Researcher: How does a nanobody grip a helical surface where acidic and basic side chains sit close together, next to a hydrophobic patch?

The target is an ATP-binding protein from Bacillota: METVSLVIPSDPKYVTTLRLVTASIARKMGFDIEAVDDLRVCVSEAVNYLFPFNDQIQVKFSEEEDRIVITIIAKAPFDDSKEGRLHRMIMESLLDGVEDREDGLVLSKGL

The starting nanobody is: DVQLVESGGGLVQPGGSLRLSCAASESPLGEYAMAWYRQGPGEQRELVAVILTNGITFYADSVKGRFTISRDNAKNMVYLLMSNLRPEDTAVYYCNRLNGDPWGQGTQVTVSS

Predicted starting complex, target first:
Amino acid sequence: METVSLVIPSDPKYVTTLRLVTASIARKMGFDIEAVDDLRVCVSEAVNYLFPFNDQIQVKFSEEEDRIVITIIAKAPFDDSKEGRLHRMIMESLLDGVEDREDGLVLSKGL
Amino acid sequence: DVQLVESGGGLVQPGGSLRLSCAASESPLGEYAMAWYRQGPGEQRELVAVILTNGITFYADSVKGRFTISRDNAKNMVYLLMSNLRPEDTAVYYCNRLNGDPWGQGTQVTVSS
């Protein structure tokens, strides 16, 4: 419905704020406890994936029908490191969609 | 949030084994991705092992093949089986939800001859 947007510095203390916002939005959309936790985890993984390449990150939350869509706008260079791959594999295990873009990453999950 | 109690740490010789346990009294751990972390003297806390809500596991390269994370949802427990321990595995070990806050007291593992 409406887009919620948040800009955070690449600092671990603001990842906590992002987790709270994510959980709040997901709960309002009707996701159950397990799905809310999965979304919280994946937003953290995505930001940790992108922190080395960015001084700040923008995150947008939107809804498409019965799906949450989380758009992360950041420099997203190709990262073949084992750490980068671990973050990616975790997200792909928990979400319906993980889409790379030149200017970021798009995460999605259905109700 | 969830109060977690880590246990099972101790002093062990190189090549030895330990099983760490993580218990919660009130929240079902099976609803969460769970992880073990460790912090050595003067080091930052590092991720050691992950078990996701769907049962998939991941390990840090430094422990792969030697450590096994598991859970028993009926007992509401998460475990870390540590085999072939090395002195560099010496640390305080913590259990938490993956990317969770806050942190408990942890359990000390010391690998020394």
């Amino acid at each position: 419905m409406e887009t919620v947007s948040l800009v955070i510095p690449s600092d671990p203390k603001y990842v906590t704020t992002l987790r709270l916002v994510t959980a709040s939005i997901a709960r309002k959309m009707g996701f159950d406890i397990e799905a809310v936790d999965d979304l919280r985890v994946c937003v953290s993984e995505a930001v940790n994936y992108l922190f080395p390449f960015n001084d700040q990150i923008q995150v947008k939350f939107s809804e498409e029908e019965d799906r949450i869509v989380i758009t992360i706008i950041a420099k997203a260079p190709f990262d073949d490191s084992k750490e980068g791959r671990l973050h990616r594999m975790i997200m792909e295990s928990l979400l319906d969609g993980v889409e790379d873009r030149e200017d970021g990453l798009v995460l999605s999950k259905g109700l | 949030d969830v109060q977690l109690v880590e246990s099972g740490g101790g002093l062990v010789q190189p090549g030895g084994s330990l099983r760490l346990s993580c218990a919660a009294s009130e929240s079902p751990l099976g609803e969460y991705a769970m992880a073990w972390y460790r912090q050595g003297p003067g080091e930052q806390r590092e991720l050691v092992a992950v078990i996701l809500t769907n049962g998939i596991t991941f390990y840090a390269d430094s422990v792969k093949g030697r450590f096994t994370i598991s859970r028993d949802n009926a007992k509401n427990m998460v475990y870390l089986l540590m085999s072939n321990l090395r002195p560099e595995d010496t640390a305080v070990y913590y259990c938490n939800r993956l990317n969770g806050d806050p942190w408990g007291q942890g359990t000390q593992v010391t690998v020394s001859s």

Modeller: It has to pair charges without crowding like with like, while covering the nonpolar surface. All structures and binding effects here are computed rather than measured, and may be mistaken. Numbering runs sequentially along each chain, not by an antibody scheme, and every swap is in the binder.

Researcher: What comes of Tyr32 to Val, Ile56 to Leu and Asn99 to Asp?

Modeller: Predicted affinity increases, making this the working design. In CDR3, Asp99 hydrogen-bonds to target Ser44, though it loses Asn's bonds to Arg19, Val41 and Glu45 and puts negative charge near Glu45. In CDR1, Val32 keeps contact with target Asp37 but not Ile33, while CDR2 position 56 still only grazes target Ser93. These contacts don't clearly explain the gain.

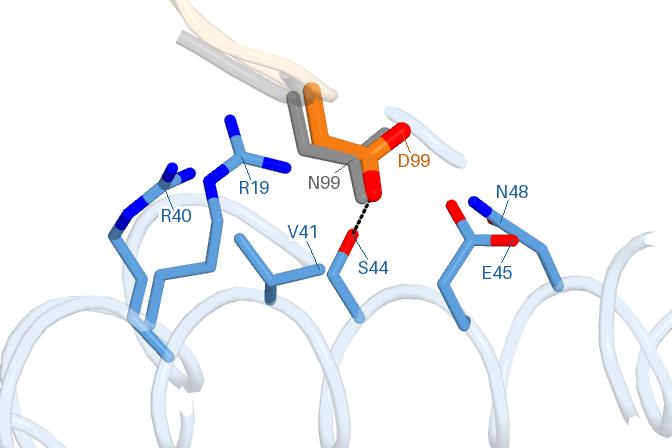
Asn99 to Asp near target Arg19, Ser44 and Glu45, with the old side chain gray, the new one orange and target residues blue. In every panel, a dashed line is a polar contact in that particular model; a bond that most other predictions lack is treated as absent in the text.

Researcher: And Ala33 to His, Leu56 to Lys and Asp99 to Ser?

Modeller: This is predicted to bind more tightly, so the swaps stay. The pose shifts. Where Ala33 bonded to target Asp37 through its backbone, His33 hydrogen-bonds to Asp38 and rests against Leu94. Ser99 replaces the charge conflict at target Glu45 with a hydrogen bond, and Lys56 remains peripheral. The gains may outweigh the hydrogen bonds lost by binder Thr53 and Asn54.

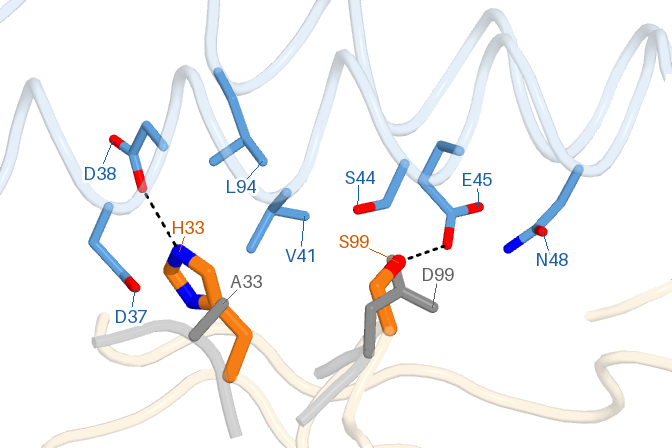
Asp99 to Ser and Ala33 to His, with target Asp38, Glu45 and Leu94.

Researcher: What about Phe58 to Ala, Tyr59 to Phe and Ser99 to Thr?

Modeller: The predicted effect is negative, and the working design stands. In CDR2, Phe58 covered target Met89, Ile90 and Ser93, whereas Ala reaches only Met89. Thr99 loses the bond to target Glu45, and position 59 still just brushes target Leu86. Reduced hydrophobic burial and the missing bond could both matter.

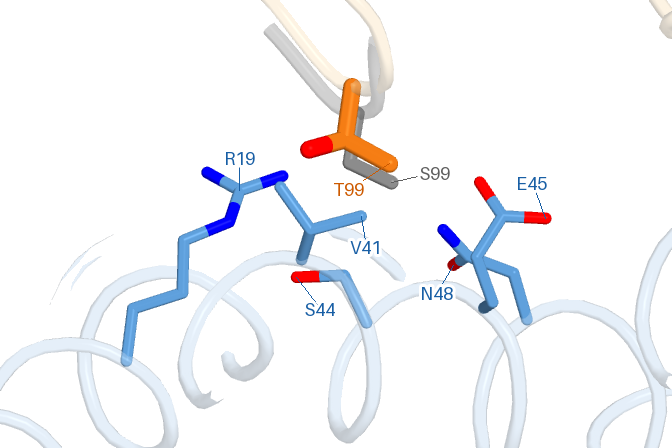
Ser99 to Thr beside target Arg19, Ser44 and Glu45.

Researcher: How do Leu98 to Val and Asp101 to Ile fare?

Modeller: Predicted affinity decreases sharply, so neither stays. Val98 preserves contact with target Val41 and Glu45, but nonpolar Ile101 cannot replace Asp's salt bridge to target Arg19. Binder Ser99 also loses its backbone bond to that arginine. Releasing Arg19 from CDR3 is the likelier cause, though the swaps aren't separated.

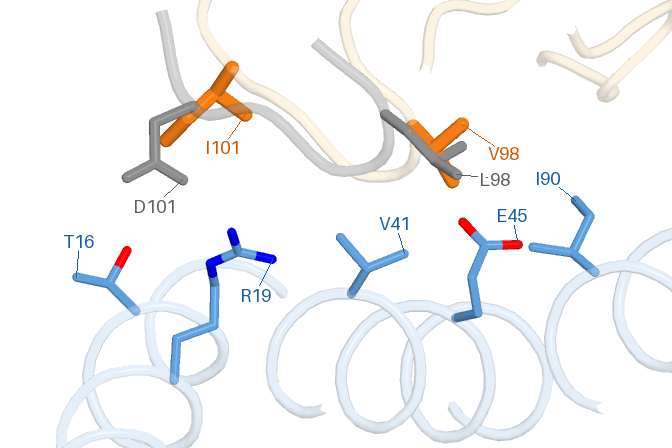
Leu98 to Val and Asp101 to Ile, with target Thr16, Arg19 and Val41.

Researcher: What happens with Phe58 to Leu and Gly100 to Ser?

Modeller: The predicted effect is positive, and both carry forward. Leu58 still covers target Met89 and Ile90, so an aromatic ring seems unnecessary. Ser100 hydrogen-bonds to target Arg40, where Gly had no lasting contact. Binder Lys56 also gains a bond to target Ser93, so the benefit may be shared.

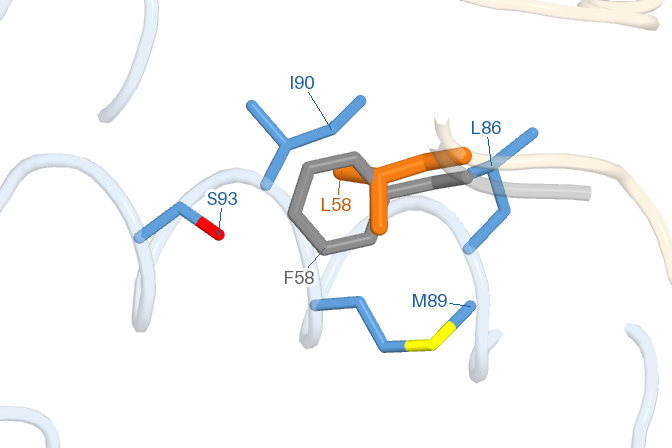
Phe58 to Leu among target Leu86, Met89, Ile90 and Ser93.

Researcher: And a trial of Leu58 to Phe, Leu98 to Arg and Ser100 to Asp?

Modeller: It is predicted to bind far more weakly and is dropped. No reliable pose emerges, so only the old contacts offer clues. Leu98 lay against target Val41 and Ile90, a nonpolar setting that may suit charged Arg poorly, and the serine that bonded to target Arg40 is gone.

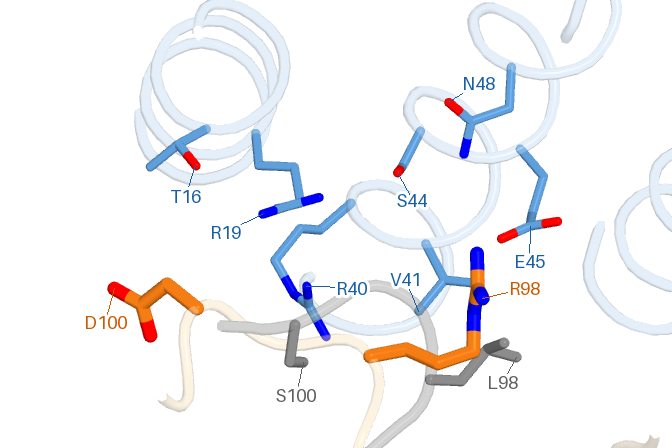
Leu98 to Arg and Ser100 to Asp, overlaid on the earlier pose near target Arg40, Val41 and Glu45.

Researcher: What of Lys56 to Glu, Ser100 to Ala and Asp101 to Glu?

Modeller: Predicted affinity decreases, and nothing is kept. Glu56 still bonds to target Ser93, but Ala100 has no hydroxyl and loses target Arg40. Glu101 retains Asp's charge yet loses both the hydrogen bond to target Thr16 and the salt bridge to Arg19, suggesting that length matters here.

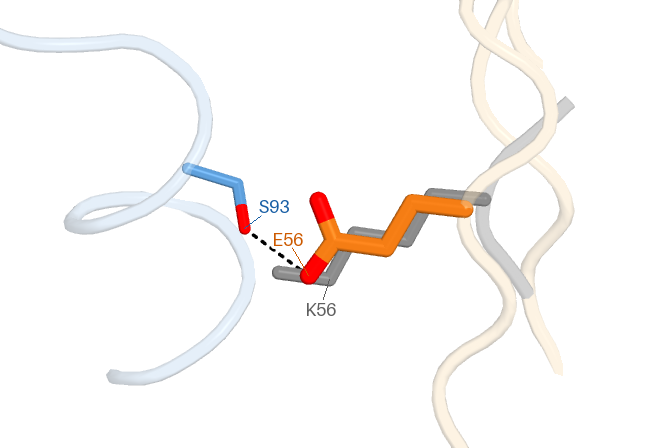
Lys56 to Glu beside target Ser93.

Researcher: Suppose Asp101 to Glu comes with Met34 to Ile and Lys56 to Leu?

Modeller: That variant is also predicted to bind more weakly and is set aside. Position 34 has no persistent target contact either way, and Leu56 cannot replace Lys's hydrogen bond to target Ser93. Glu101 again misses target Thr16 and Arg19, perhaps because its extra methylene misplaces the carboxylate.

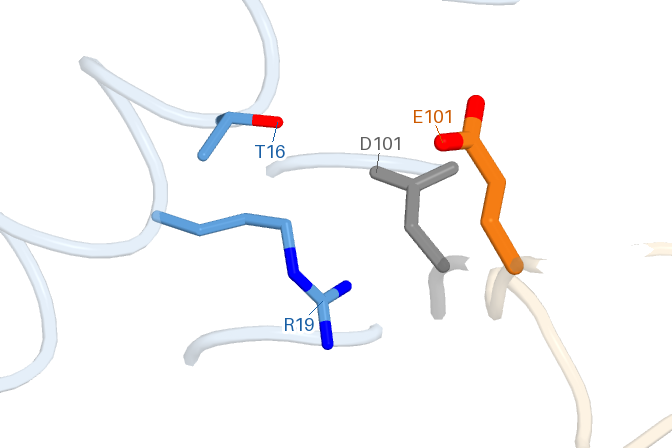
Asp101 to Glu with target Thr16 and Arg19.

Researcher: How about Leu52 to Lys and Ser100 to Asn?

Modeller: The predicted effect is strongly negative, so the working design holds. Leu52 skimmed target Ser93 and Leu94. Lys52 bonds to the Ser93 backbone, while binder Lys56 loses its own bond to that residue. Asn100 gives up target Arg40 and only grazes Arg19. Those losses may contribute, but don't readily explain so large a drop.

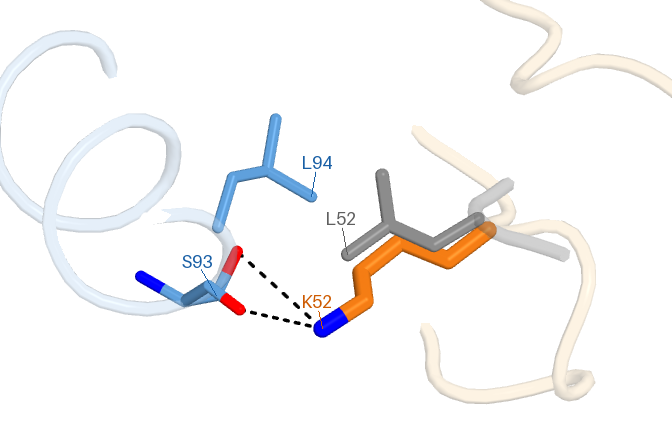
Leu52 to Lys next to target Ser93 and Leu94.

Researcher: What do Leu52 to Gly, Leu58 to Phe and Arg97 to Gly do?

Modeller: Predicted affinity decreases steeply, and they are discarded. The variant cannot be placed with confidence. Gly97 removes the side chain that formed a salt bridge with target Asp37, and the glycines may loosen CDR2 and CDR3. Phe58 fitted earlier designs, making it a less likely cause.

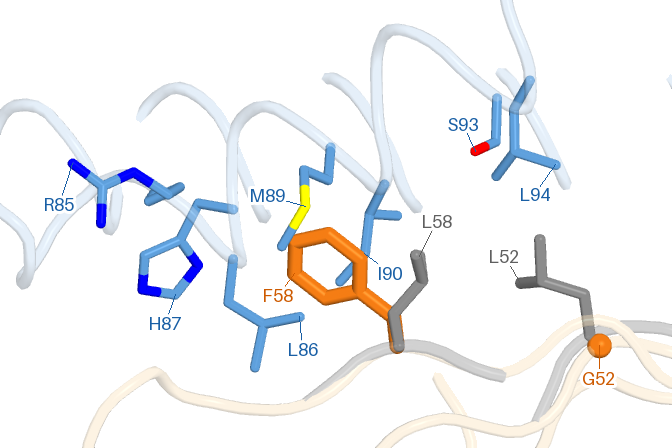
Leu58 to Phe and Leu52 to Gly, overlaid on the earlier pose near target Met89, Ile90 and Leu94.

Researcher: And Thr53 to Arg, Leu58 to Ile and Ser99 to Asp?

Modeller: Predicted affinity increases, and this becomes the working design. Thr53 had no stable contact, whereas Arg53 reaches from CDR2 to form salt bridges with target Glu34, Asp37 and Asp38, a natural match for a long cation. Ile58 adds target Leu86 to Met89 and Ile90. Asp99 gains a salt bridge to target Arg19 and a bond to Ser44, but again sits near the like charge of Glu45. Since the reverse swap at 99 also accompanied a gain, Asp's own advantage over Ser is unsettled.

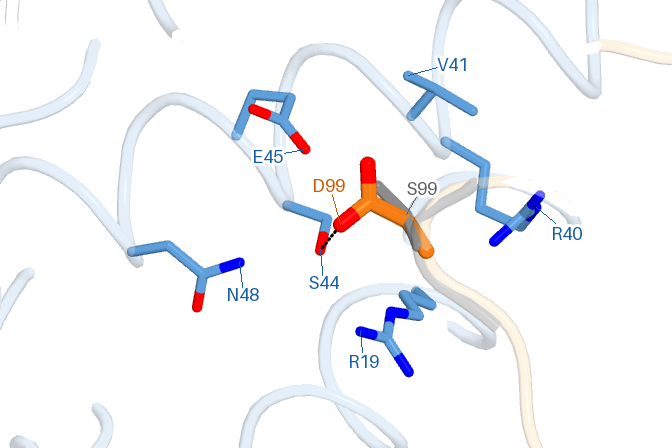
Ser99 to Asp among target Arg19, Arg40, Ser44 and Glu45.

Researcher: What follows from His33 to Val, Lys56 to His and Arg97 to His?

Modeller: The nanobody is predicted to bind much more weakly, so none is adopted. With no dependable pose, the new contacts are unknown. Val cannot reproduce His33's hydrogen bonding to target Asp38, and shorter, mostly neutral His97 is probably a poor partner for target Asp37. Lys56's bond to target Ser93 is also at risk.

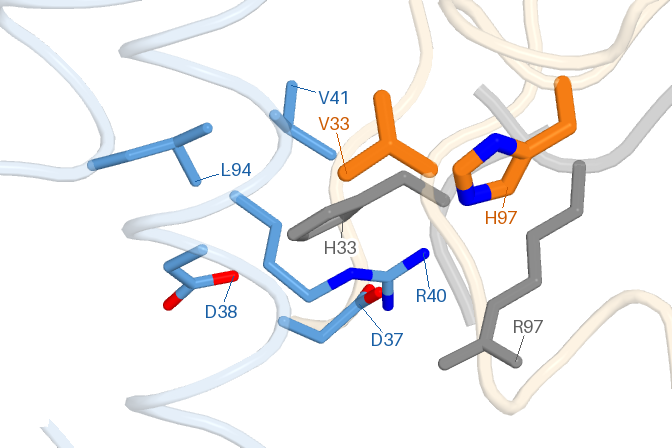
His33 to Val and Arg97 to His, with target Asp37, Asp38 and Leu94.

Researcher: How does a trial of Leu52 to Gly, Tyr59 to Met and Asp101 to Thr go?

Modeller: Its predicted effect is large and negative, leaving the working design unchanged. Gly52 abandons the packing against target Leu94, and neutral Thr101 loses target Thr16 and Arg19. Position 59 stays marginal. Binder Arg53 also loses its bridge to target Glu34, so the damage may spread beyond the swapped sites.

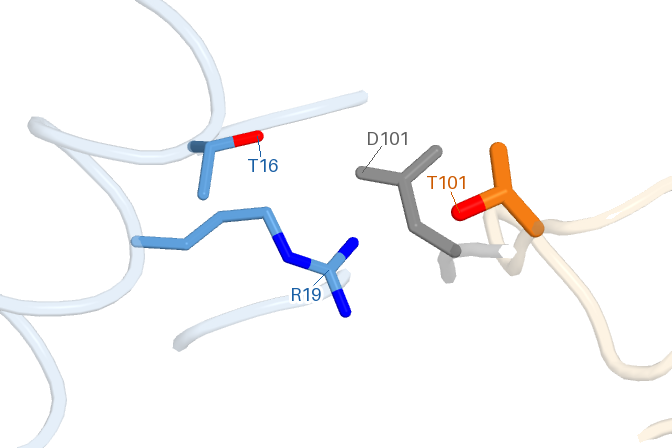
Asp101 to Thr near target Thr16 and Arg19.

Researcher: What about Lys56 to Ile, Ile58 to Phe and Asp99 to Asn?

Modeller: Predicted affinity decreases, so these starting residues are not restored. Ile56 loses target Ser93, while Phe58 still covers the hydrophobic patch. Asn99 hydrogen-bonds to target Glu45 but forfeits the Arg19 salt bridge and the Ser44 bond. Relieving the repulsion apparently doesn't repay the combined losses.

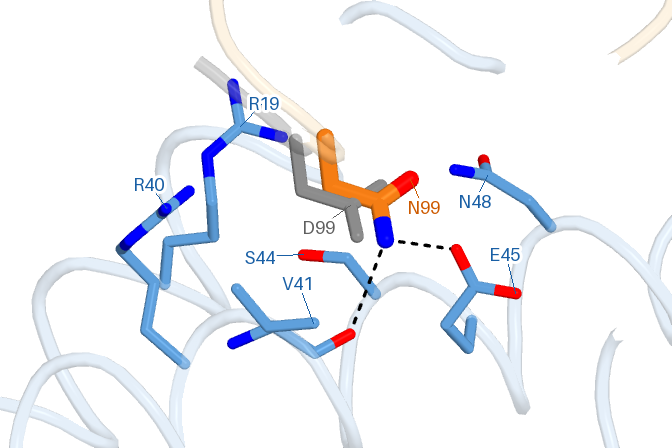
Asp99 to Asn with target Arg19, Ser44 and Glu45.

Researcher: And Arg53 to Tyr with Ile58 to Ser?

Modeller: This variant is predicted to bind far more weakly and is left behind. Tyr53 no longer engages target Glu34, Asp37 or Asp38, and small, polar Ser58 scarcely reaches target Leu86 and Met89. CDR3 also loses hydrogen bonds to target Arg40 and Ser44. Lost charge pairing and lost burial probably both count.

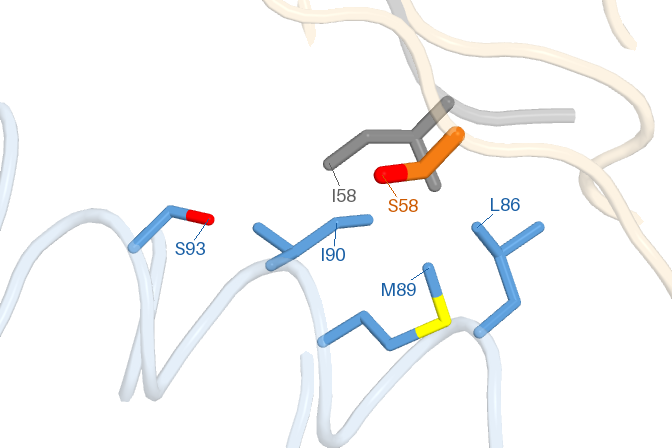
Ile58 to Ser beside target Leu86, Met89 and Ile90.

Researcher: What comes of Tyr59 to Trp, Arg97 to Trp and Asp99 to Gln?

Modeller: There is a large decrease in predicted affinity, and the working design stays. Trp59 remains at the fringe of target Leu86. Trp97 loses the salt bridge to target Asp37, and Gln99 trades Asp's network around target Arg19, Arg40 and Ser44 for contact with Asn48. CDR3 seems to lose much of its hold.

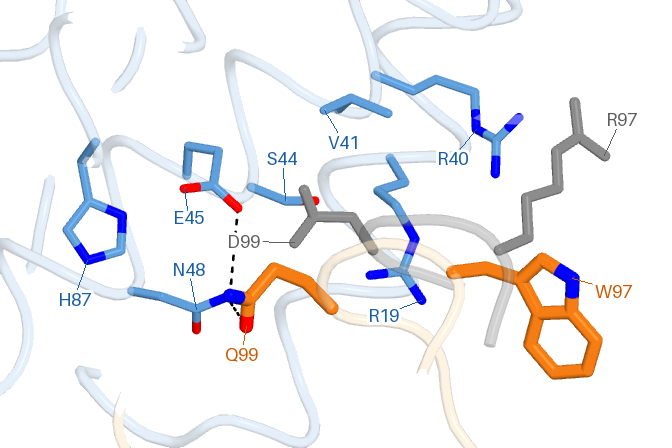
Asp99 to Gln and Arg97 to Trp, with target Arg19, Arg40, Ser44 and Asn48.

Researcher: How do Lys56 to Gln, Leu98 to Gln and Asp101 to Ser fare?

Modeller: The predicted effect is sharply negative, and they aren't retained. Gln56 keeps the bond to target Ser93, and Gln98 stays against target Val41, gaining a bond to Glu45 but losing its backbone bond to Arg40. Ser101 lets go of target Thr16 and Arg19, and binder Arg97 loses target Asp37. The new hydrogen bond probably cannot offset the broken salt bridges.

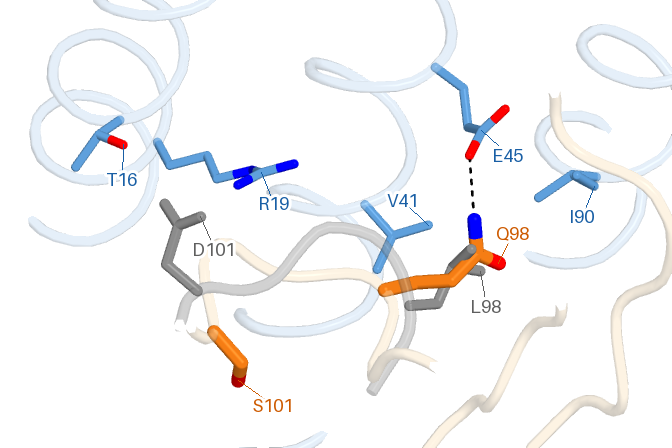
Leu98 to Gln and Asp101 to Ser near target Thr16, Arg19, Val41 and Glu45.

Researcher: Which design comes out best overall?

Modeller: The one carrying Val32, His33, Arg53, Lys56, Ile58, Asp99 and Ser100, which has a confidently modelled interface and is predicted to bind far more tightly than the start.

Its sequence is: DVQLVESGGGLVQPGGSLRLSCAASESPLGEVHMAWYRQGPGEQRELVAVILRNGKTIYADSVKGRFTISRDNAKNMVYLLMSNLRPEDTAVYYCNRLDSDPWGQGTQVTVSS

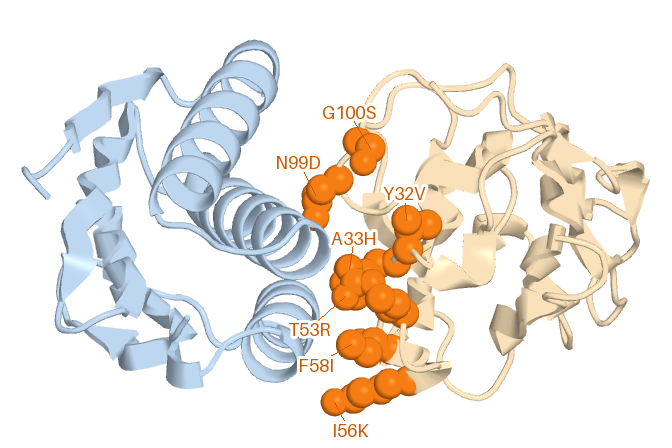
The whole final complex, with the target pale blue, the binder pale orange and side chains that differ from the start as orange spheres.

Researcher: So what does this target want from a binder?

Modeller: Swaps always come in groups here, so individual preferences are inferences. The predictions favor cations and hydrogen-bond donors facing target Glu34, Asp37 and Asp38, supplied by binder Arg53, Arg97 and His33. They favor substantial nonpolar side chains on the hydrophobic surfaces: Ile or Leu at 58 against target Met89 and Ile90, Leu52 by target Leu94, and Leu98 on target Val41.

Toward target Arg19 and Arg40, they favor short polar or acidic residues: Asp or Ser at 99, Ser100 and especially Asp101. Every variant replacing that last aspartate, even with Glu, is predicted to bind more weakly. At 56, several long polar side chains can reach target Ser93. The predictions argue against shrinking 58, putting Gly or Lys at 52, making 98 polar, or removing the positive charge at 53 or 97.